# Fitting a nanobody to a gpW head-tail joining protein

A surface that sets nonpolar side chains beside charged ones poses a double problem: a binder must bury the first kind while replacing any water it strips from the second. The target here, a gpW family head-tail joining protein from Rhodopseudomonas, offered such a site, with largely hydrophobic strands next to a helix rich in charges. All structures and binding outcomes below were computed, and none was checked by experiment.

Target sequence: MANLIVINGVSVDLDEPCAVVAALKRAEMEITLGGGVIAARFEDHEVSWTAANLSRLQDMIADYERKCAAAQGLRTRYAKRLRFVR

Starting nanobody: QVQLVESGGGSVQAGGSLRLSCAASGNTRSLYAMGWFRQGPGKEREGVASINRFFGVTYYTDSVKGRFTISQDNAKNTIYLQMNSLKPEDTAMYFCAGRRDLTTRLLRPEDADYWGRGTQVTVSS

Computed backbone of the complex, before any changes:
């Protein structure tokens, strides 16, 4: 079963950290440009971001950027292994 | 780089209550999930209760629903397990675990990134 949460109205799969980063960055951009409240939801639970707590969103972006980079690095190592036999 | 320290275990008669604590230290900002596991004599380690710390969502194994409650204190980086109506079957070493990702279900042992040393709970009839 997919590990889905909703960020700013868009369903994202937690097993796809690069998609999580994209959704979080879009939320950050919308707060920075237009203000207001952006929410993440899971089931009947919600966590919100505003300009006042934007640093919490930025911390989460940094956490998931590391996960995205690790996922990309792992895929690159597998591709190199298949091509060059090490 | 994360340490988990359990406390609150001990011996109690059936029907009694205990409250376990697990204090997290180190790089705890990215511990998006935490939980309690237990391992009884001759049994495999099993998930008991888990909390998604970002959303506050909790999960329980069926045998403890209605009796055990997991909770958190984000200011102290601590989770708790309130164990009520204890049964001899609840006797086990209880372990705290942490995960650097969110969870949408009760954690399994393979989902955990960090483990505590455990605290013994013994329930006599």
């Amino acid at each position: 079963m997919a590990n889905l949460i909703v960020i700013n109205g868009v369903s994202v799969d937690l097993d796809e950290p690069c998609a999580v980063v994209a959704a979080l960055k879009r939320a950050e951009m919308e707060i920075t440009l237009g203000g207001g409240v952006i929410a993440a939801r899971f089931e009947d639970h919600e966590v919100s971001w505003t300009a006042a707590n934007l640093s919490r969103l930025q911390d989460m972006i940094a956490d998931y950027e590391r996960k995205c980079a690790a996922a990309q690095g792992l895929r690159t190592r597998y591709a190199k292994r298949l091509r060059f036999v090490r | 780089q994360v340490q988990l320290v359990e406390s609150g275990g001990g011996s109690v008669q059936a029907g009694g209550s205990l409250r376990l604590s697990c204090a997290a230290s180190g790089n705890t900002r990215s511990l998006y999930a935490m939980g309690w596991f237990r391992q009884g004599p001759g049994k495999e380690r099993e998930g008991v209760a888990s909390i998604n710390r970002f959303f506050g969502v909790t999960y329980y194994t069926d045998s403890v629903k209605g009796r055990f409650t997991i909770s958190q204190d984000n200011a102290k980086n601590t989770i708790y397990l309130q164990m009520n109506s204890l049964k001899p079957e609840d006797t086990a070493m209880y372990f705290c675990a942490g995960r650097r990702d969110l969870t949408t279900r009760l954690l399994r042992p393979e989902d955990a990134d960090y483990w505590g040393r455990g605290t013994q709970v013994t329930v006599s009839s």

Residues are numbered sequentially along each chain, without an antibody scheme. Each round changed the binding loops (CDRs) of the current lead, the best nanobody up to that point.

## Round 1: Y32F

In CDR1, Tyr32 hydrogen-bonded to the target's Asp63 and rested against it. According to the prediction, Y32F made the binder far worse at holding the target. No reliable binding pose emerged. Since only the hydroxyl was removed, its hydrogen bond probably mattered.

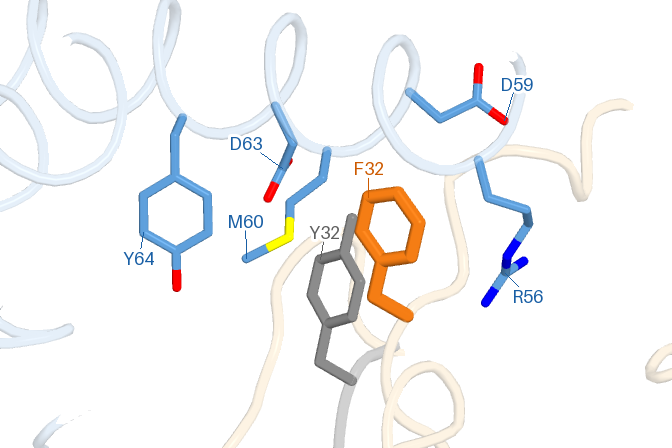
Y32F near the target's Asp59, Met60 and Asp63, with the old side chain gray, the new one orange and target residues blue. Here and below, any dashes link polar atoms that lie close in one sampled model; a bond that most other predictions lack is treated as absent in the text.

## Round 2: S30N

Ser30, also in CDR1, only grazed the target's Asp63. S30N yielded a binder expected to grip much less firmly than the current lead. Its placement was uncertain, and so slight an original contact did not explain the loss.

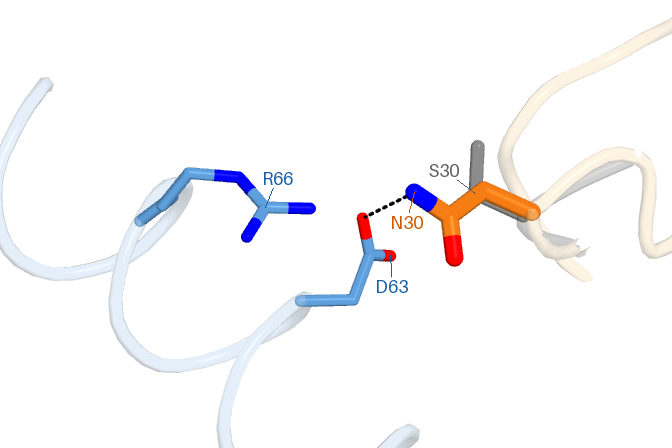
S30N beside the target's Asp63 and Arg66.

## Round 3: Y32F, F55L and L102F

Y32F returned with F55L in CDR2 and L102F in CDR3. Tyr32 bonded to the target's Asp63, Leu102 touched its Leu14, and Phe55 lay across its Ile5, Ala40, Arg41, Phe42, His45 and Val47. The variant's predicted affinity came out far behind the current lead's. No convincing complex formed, but Y32F alone had done as much, leaving the other changes unjudged.

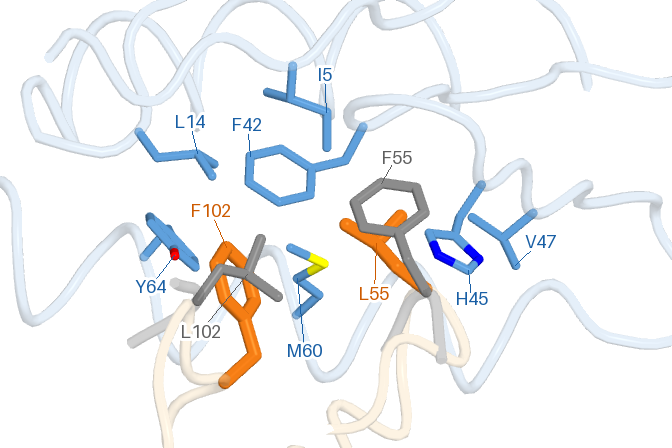
F55L and L102F among the target's Ile5, Leu14, Phe42 and Val47.

## Round 4: Y32K

Y32K replaced the ring that met the target's Asp63 with a flexible, positive chain. The change was predicted to weaken the hold greatly, and no dependable pose was found. An opposite charge apparently could not substitute for tyrosine's precisely placed hydroxyl.

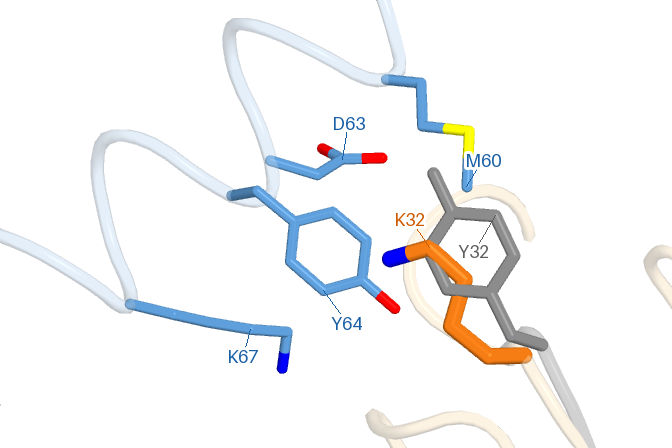
Y32K laid onto the earlier pose, near the target's Asp63 and Lys67.

## Round 5: F55H

F55H put a smaller, polar ring where Phe55 covered the target's strands. The modelled binder gripped far less firmly than the current lead and could not be placed with confidence. Histidine was probably a poor partner for so hydrophobic a patch.

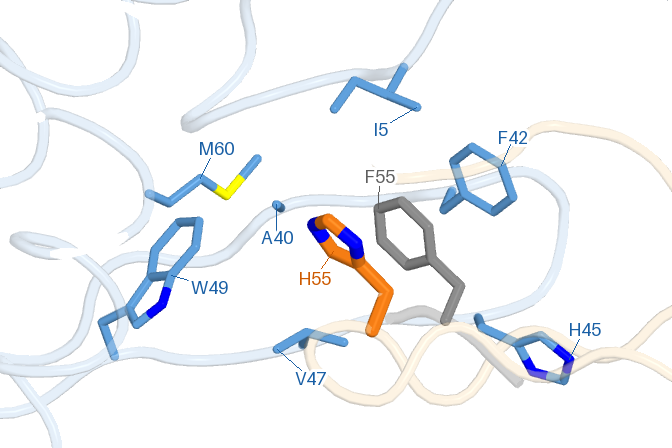
F55H among the target's Ile5, Ala40, Phe42 and Val47.

## Round 6: F54Y

F54Y added a hydroxyl to CDR2's Phe54, which leaned on the target's Val47, Trp49 and Met60. The computed affinity came out ahead, and this variant became the current lead.

Tyr54 kept those contacts and added hydrogen bonds to the target's Trp49 and Arg56, the latter involving backbone atoms. The hydroxyl probably helped anchor the ring without sacrificing nonpolar packing. Elsewhere, the binder's Val57 and Tyr59 reached the target's Glu43, while the binder's Asp101 lost its hydrogen bond to the target's Tyr64.

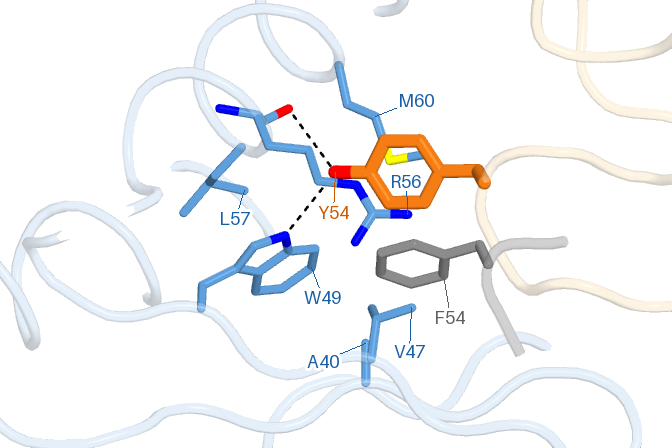
F54Y beside the target's Val47, Trp49, Arg56 and Met60.

## Round 7: L102I

Leu102 now nestled against the target's Leu14, Met60 and Tyr64. According to the prediction, L102I made the binder much worse at holding on. Ile102 lost the first contact and merely brushed the other two, suggesting that branching nearer the backbone fitted poorly in this setting.

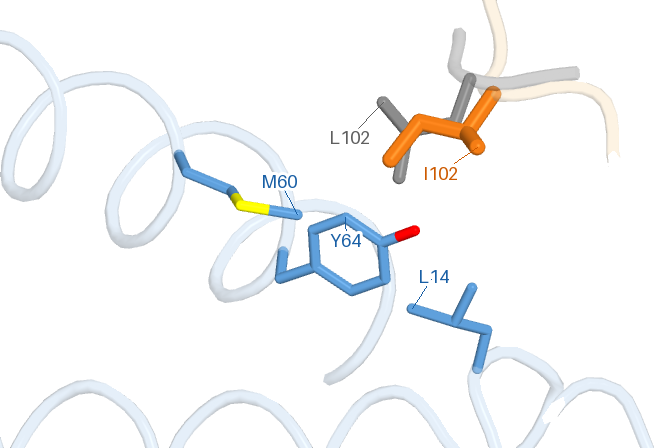
L102I near the target's Leu14, Met60 and Tyr64.

## Round 8: S30R, A33S and L102I

L102I was next combined with S30R and A33S in CDR1. In the current lead, Ser30 hydrogen-bonded to the target's Asp63, and Ala33 made no consistent contact. The trio yielded a binder predicted to grip more firmly, and all three changes were carried forward.

Ile102 now lay against the target's Met60 and Asp63, with backbone hydrogen bonds to its Asp63 and Lys67. Arg30 met the target's Asp59, though close to its like-charged Arg66, and Ser33 still lacked a steady partner. The binder's Tyr32 moved its hydrogen bond from the target's Asp63 to Asp59. The loops seemed to have resettled along the helix, accommodating a change that had been harmful alone, but no single change could claim the gain.

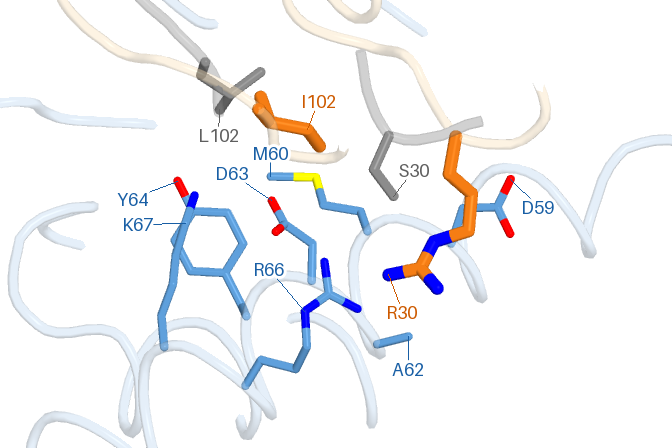
L102I and S30R along the target's Asp59, Met60, Asp63, Arg66 and Lys67.

## Round 9: Y54F, F55A and D101E

Y54F and F55A trimmed the two residues covering the target's Val47 and Met60, while D101E lengthened CDR3's Asp101, which formed a salt bridge with the target's Lys67. Predicted affinity fell far behind the current lead's, with no trustworthy pose. Lost CDR2 contacts were a plausible cause, although the effects could not be separated here.

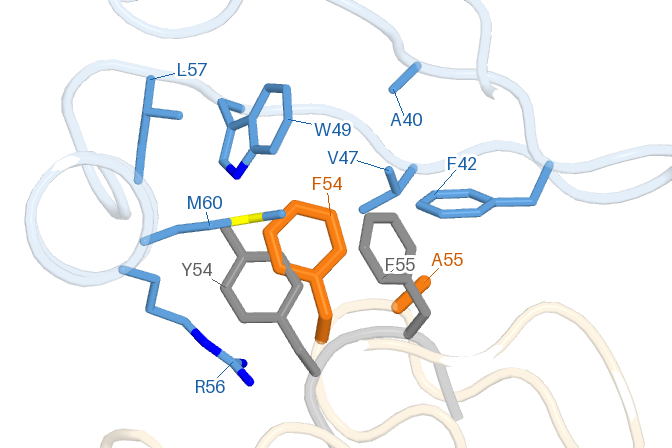
Y54F and F55A near the target's Phe42, Val47, Trp49 and Met60.

## Round 10: R30H

Arg30 rested on the target's Asp59, near its Arg66. According to the prediction, R30H left the binder about as good at holding the target, so the current lead kept arginine. His30 hydrogen-bonded to the same aspartate, suggesting that a full positive charge was unnecessary.

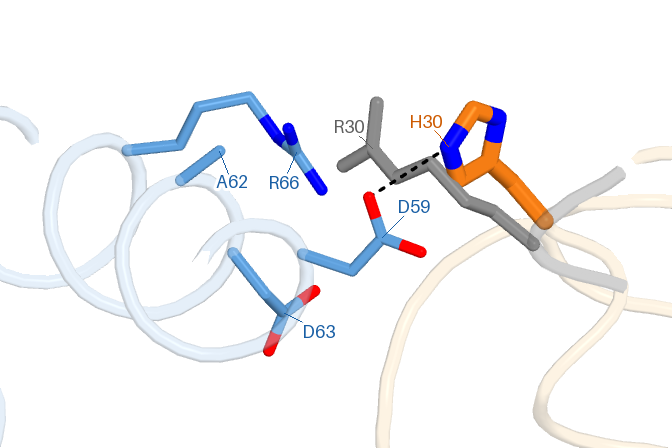
R30H beside the target's Asp59 and Arg66.

## Round 11: R30Y, G56H and I102A

R30Y altered a partner of the target's Asp59, G56H enlarged a CDR2 glycine skimming its His45, and I102A shortened the side chain against its Met60 and Asp63. The resulting binder was expected to grip far less firmly than the current lead. Without a credible pose, crowding and lost packing both remained possible explanations.

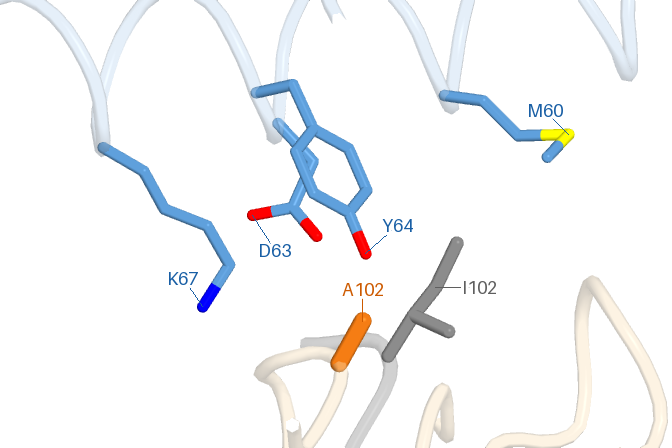
I102A near the target's Met60, Asp63, Tyr64 and Lys67.

## Round 12: F55Y

F55Y added a hydroxyl to the ring lying among the target's Ile5, Ala40, Phe42, Val47 and Met60. Set against the current lead, the computed affinity came out far behind, and the binding mode was unresolved. These nonpolar side chains probably offered a buried hydroxyl nothing to replace its bonds with water.

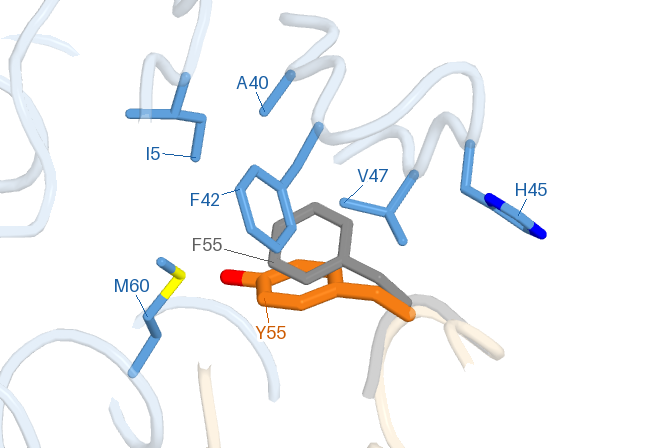
F55Y laid onto the earlier pose, among the target's Ile5, Phe42, Val47 and Met60.

## Round 13: Y54V, V57I and D101F

Y54V replaced the tyrosine bonded to the target's Trp49 and Arg56, V57I enlarged a CDR2 valine touching its Phe42, Glu43 and His45, and D101F replaced the partner of its Lys67. Together they made the predicted hold much worse.

Val54 reached only the target's Val47 and Met60, Ile57 kept valine's neighbours, and Phe101 lay against the target's Tyr64 and Lys67. The new packing apparently could not repay the lost polar bonds.

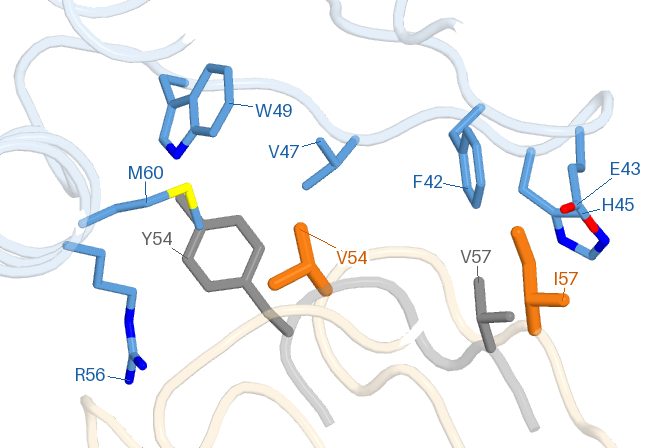
Y54V and V57I near the target's Phe42, Glu43, Val47 and Trp49.

## Round 14: Y54M

Y54M put a flexible chain where tyrosine engaged the target's Val47, Trp49, Arg56 and Met60. It yielded a binder modelled to grip much less firmly than the current lead. No clear pose emerged, perhaps because methionine supplied neither the rigid ring nor its hydroxyl.

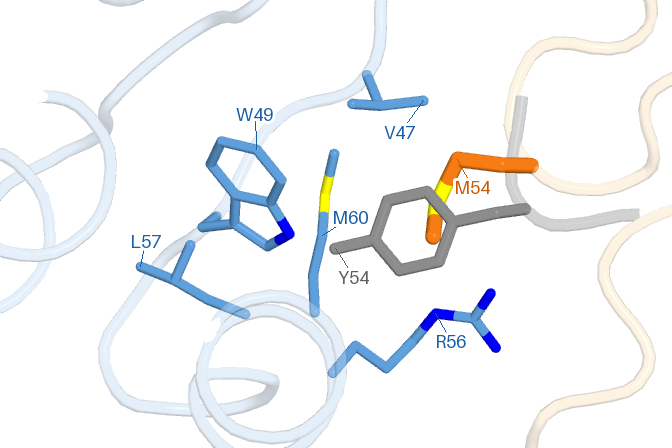
Y54M beside the target's Trp49, Arg56 and Met60.

## Round 15: G56A

G56A added a methyl group to Gly56, which lightly brushed the target's His45. Predicted affinity came out roughly even, and the current lead was retained. Ala56 made the same faint contact, so the methyl seemed to fit without contributing.

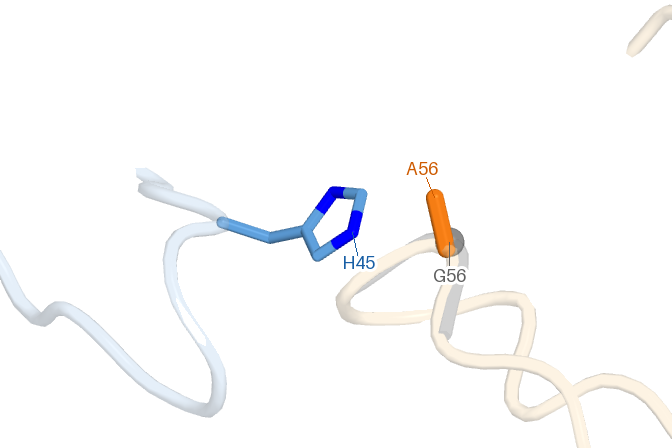
G56A next to the target's His45.

## Round 16: R29Y, F55W and I102R

R29Y replaced a CDR1 arginine salt-bridged to the target's Asp59, F55W enlarged the ring on its strands, and I102R introduced a charge beside its Met60 and Asp63. According to the prediction, the binder became far worse at holding the target. It could not be positioned reliably, and the lost salt bridge, extra bulk or new charge could each have contributed.

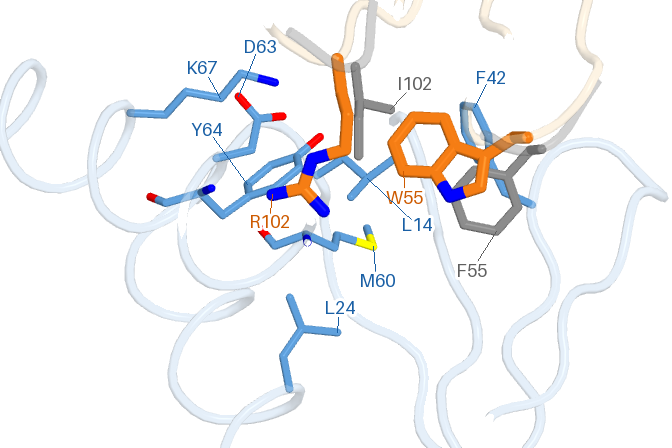
F55W and I102R laid onto the earlier pose, near the target's Phe42, Met60 and Asp63.

## Round 17: Y54F

Y54F alone removed the hydroxyl from the residue bonded to the target's Trp49 and Arg56. This binder was computed to grip far less firmly than the current lead and had no well-defined pose. The reversal supported the inference that tyrosine's hydrogen bonds anchored CDR2.

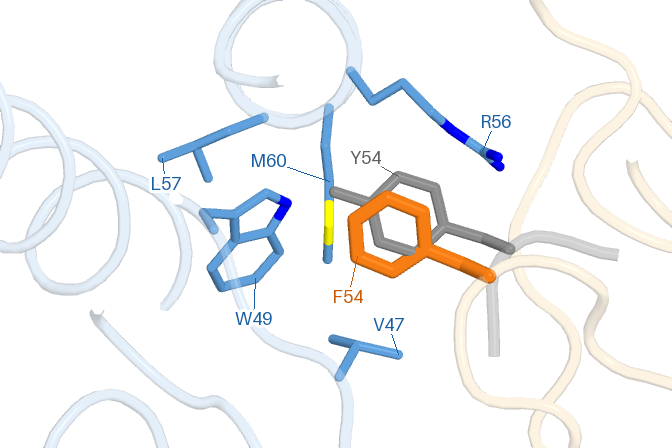
Y54F beside the target's Val47, Trp49 and Arg56.

## Round 18: D101L

Asp101 paired with the target's Lys67 but also sat near its like-charged Asp63. The predicted affinity of the D101L variant came out far behind the current lead's.

Leu101 pressed against the target's Asp63, Tyr64 and Lys67, while the binder's Tyr32 and Tyr54 each lost a hydrogen bond. The salt bridge was probably worth more than relief from the nearby repulsion.

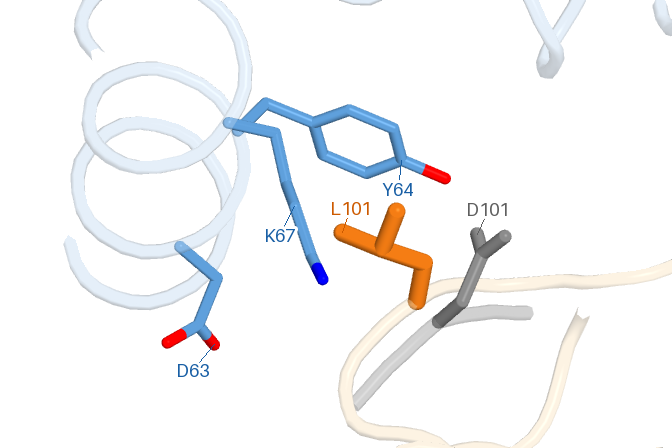
D101L near the target's Asp63, Tyr64 and Lys67, with the old binder laid onto the new pose.

## Round 19: R30Q, Y54W and V57T

R30Q neutralized the residue on the target's Asp59, Y54W enlarged the ring by its Trp49 and Arg56, and V57T added polarity beside its Phe42, Glu43 and His45. The combination was predicted to hold the target far worse than the current lead, and its pose was uncertain. Losing Tyr54 was a likely contributor, though not isolated here.

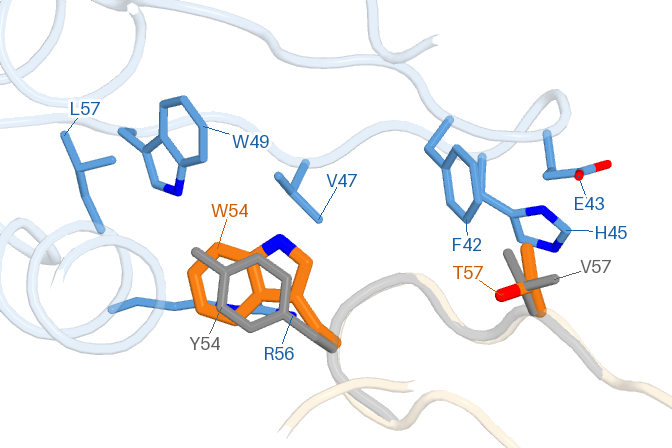
Y54W and V57T laid onto the earlier pose, near the target's Phe42, Glu43, Trp49 and Arg56.

## The final design: S30R, A33S, F54Y and L102I

The design from round 8 was the best overall. It was predicted to bind far better than the starting nanobody, although confidence in its modelled interface was only moderate.

Final sequence: QVQLVESGGGSVQAGGSLRLSCAASGNTRRLYSMGWFRQGPGKEREGVASINRYFGVTYYTDSVKGRFTISQDNAKNTIYLQMNSLKPEDTAMYFCAGRRDITTRLLRPEDADYWGRGTQVTVSS

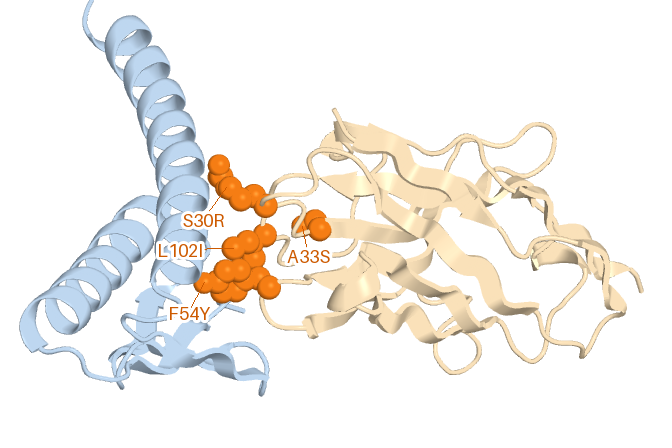
The final complex, with the target pale blue, the binder pale orange and the changed side chains as orange spheres.

## What this target wants from a binder

The predictions favored two distinct aromatic residues in CDR2. Position 54 called for tyrosine, which combined packing with hydrogen bonds to the target's Trp49 and Arg56. Position 55 called for phenylalanine against the target's Ile5, Ala40, Phe42, Val47 and Met60. The same hydroxyl thus helped at one position and harmed at the next.

Along the target's helix, the favored binder offered Arg29 and Tyr32 to Asp59, an acidic Asp101 to Lys67, and an aliphatic residue at 102 to Met60. Isoleucine was favored there only in company with S30R and A33S. The binder tolerated histidine in place of Arg30 and alanine in place of Gly56.

The predictions argued against removing Tyr54's hydroxyl, putting a polar ring at 55, or trading Asp101's salt bridge for hydrophobic contact. At least in the starting design, they also argued against replacing Tyr32 or putting asparagine at 30.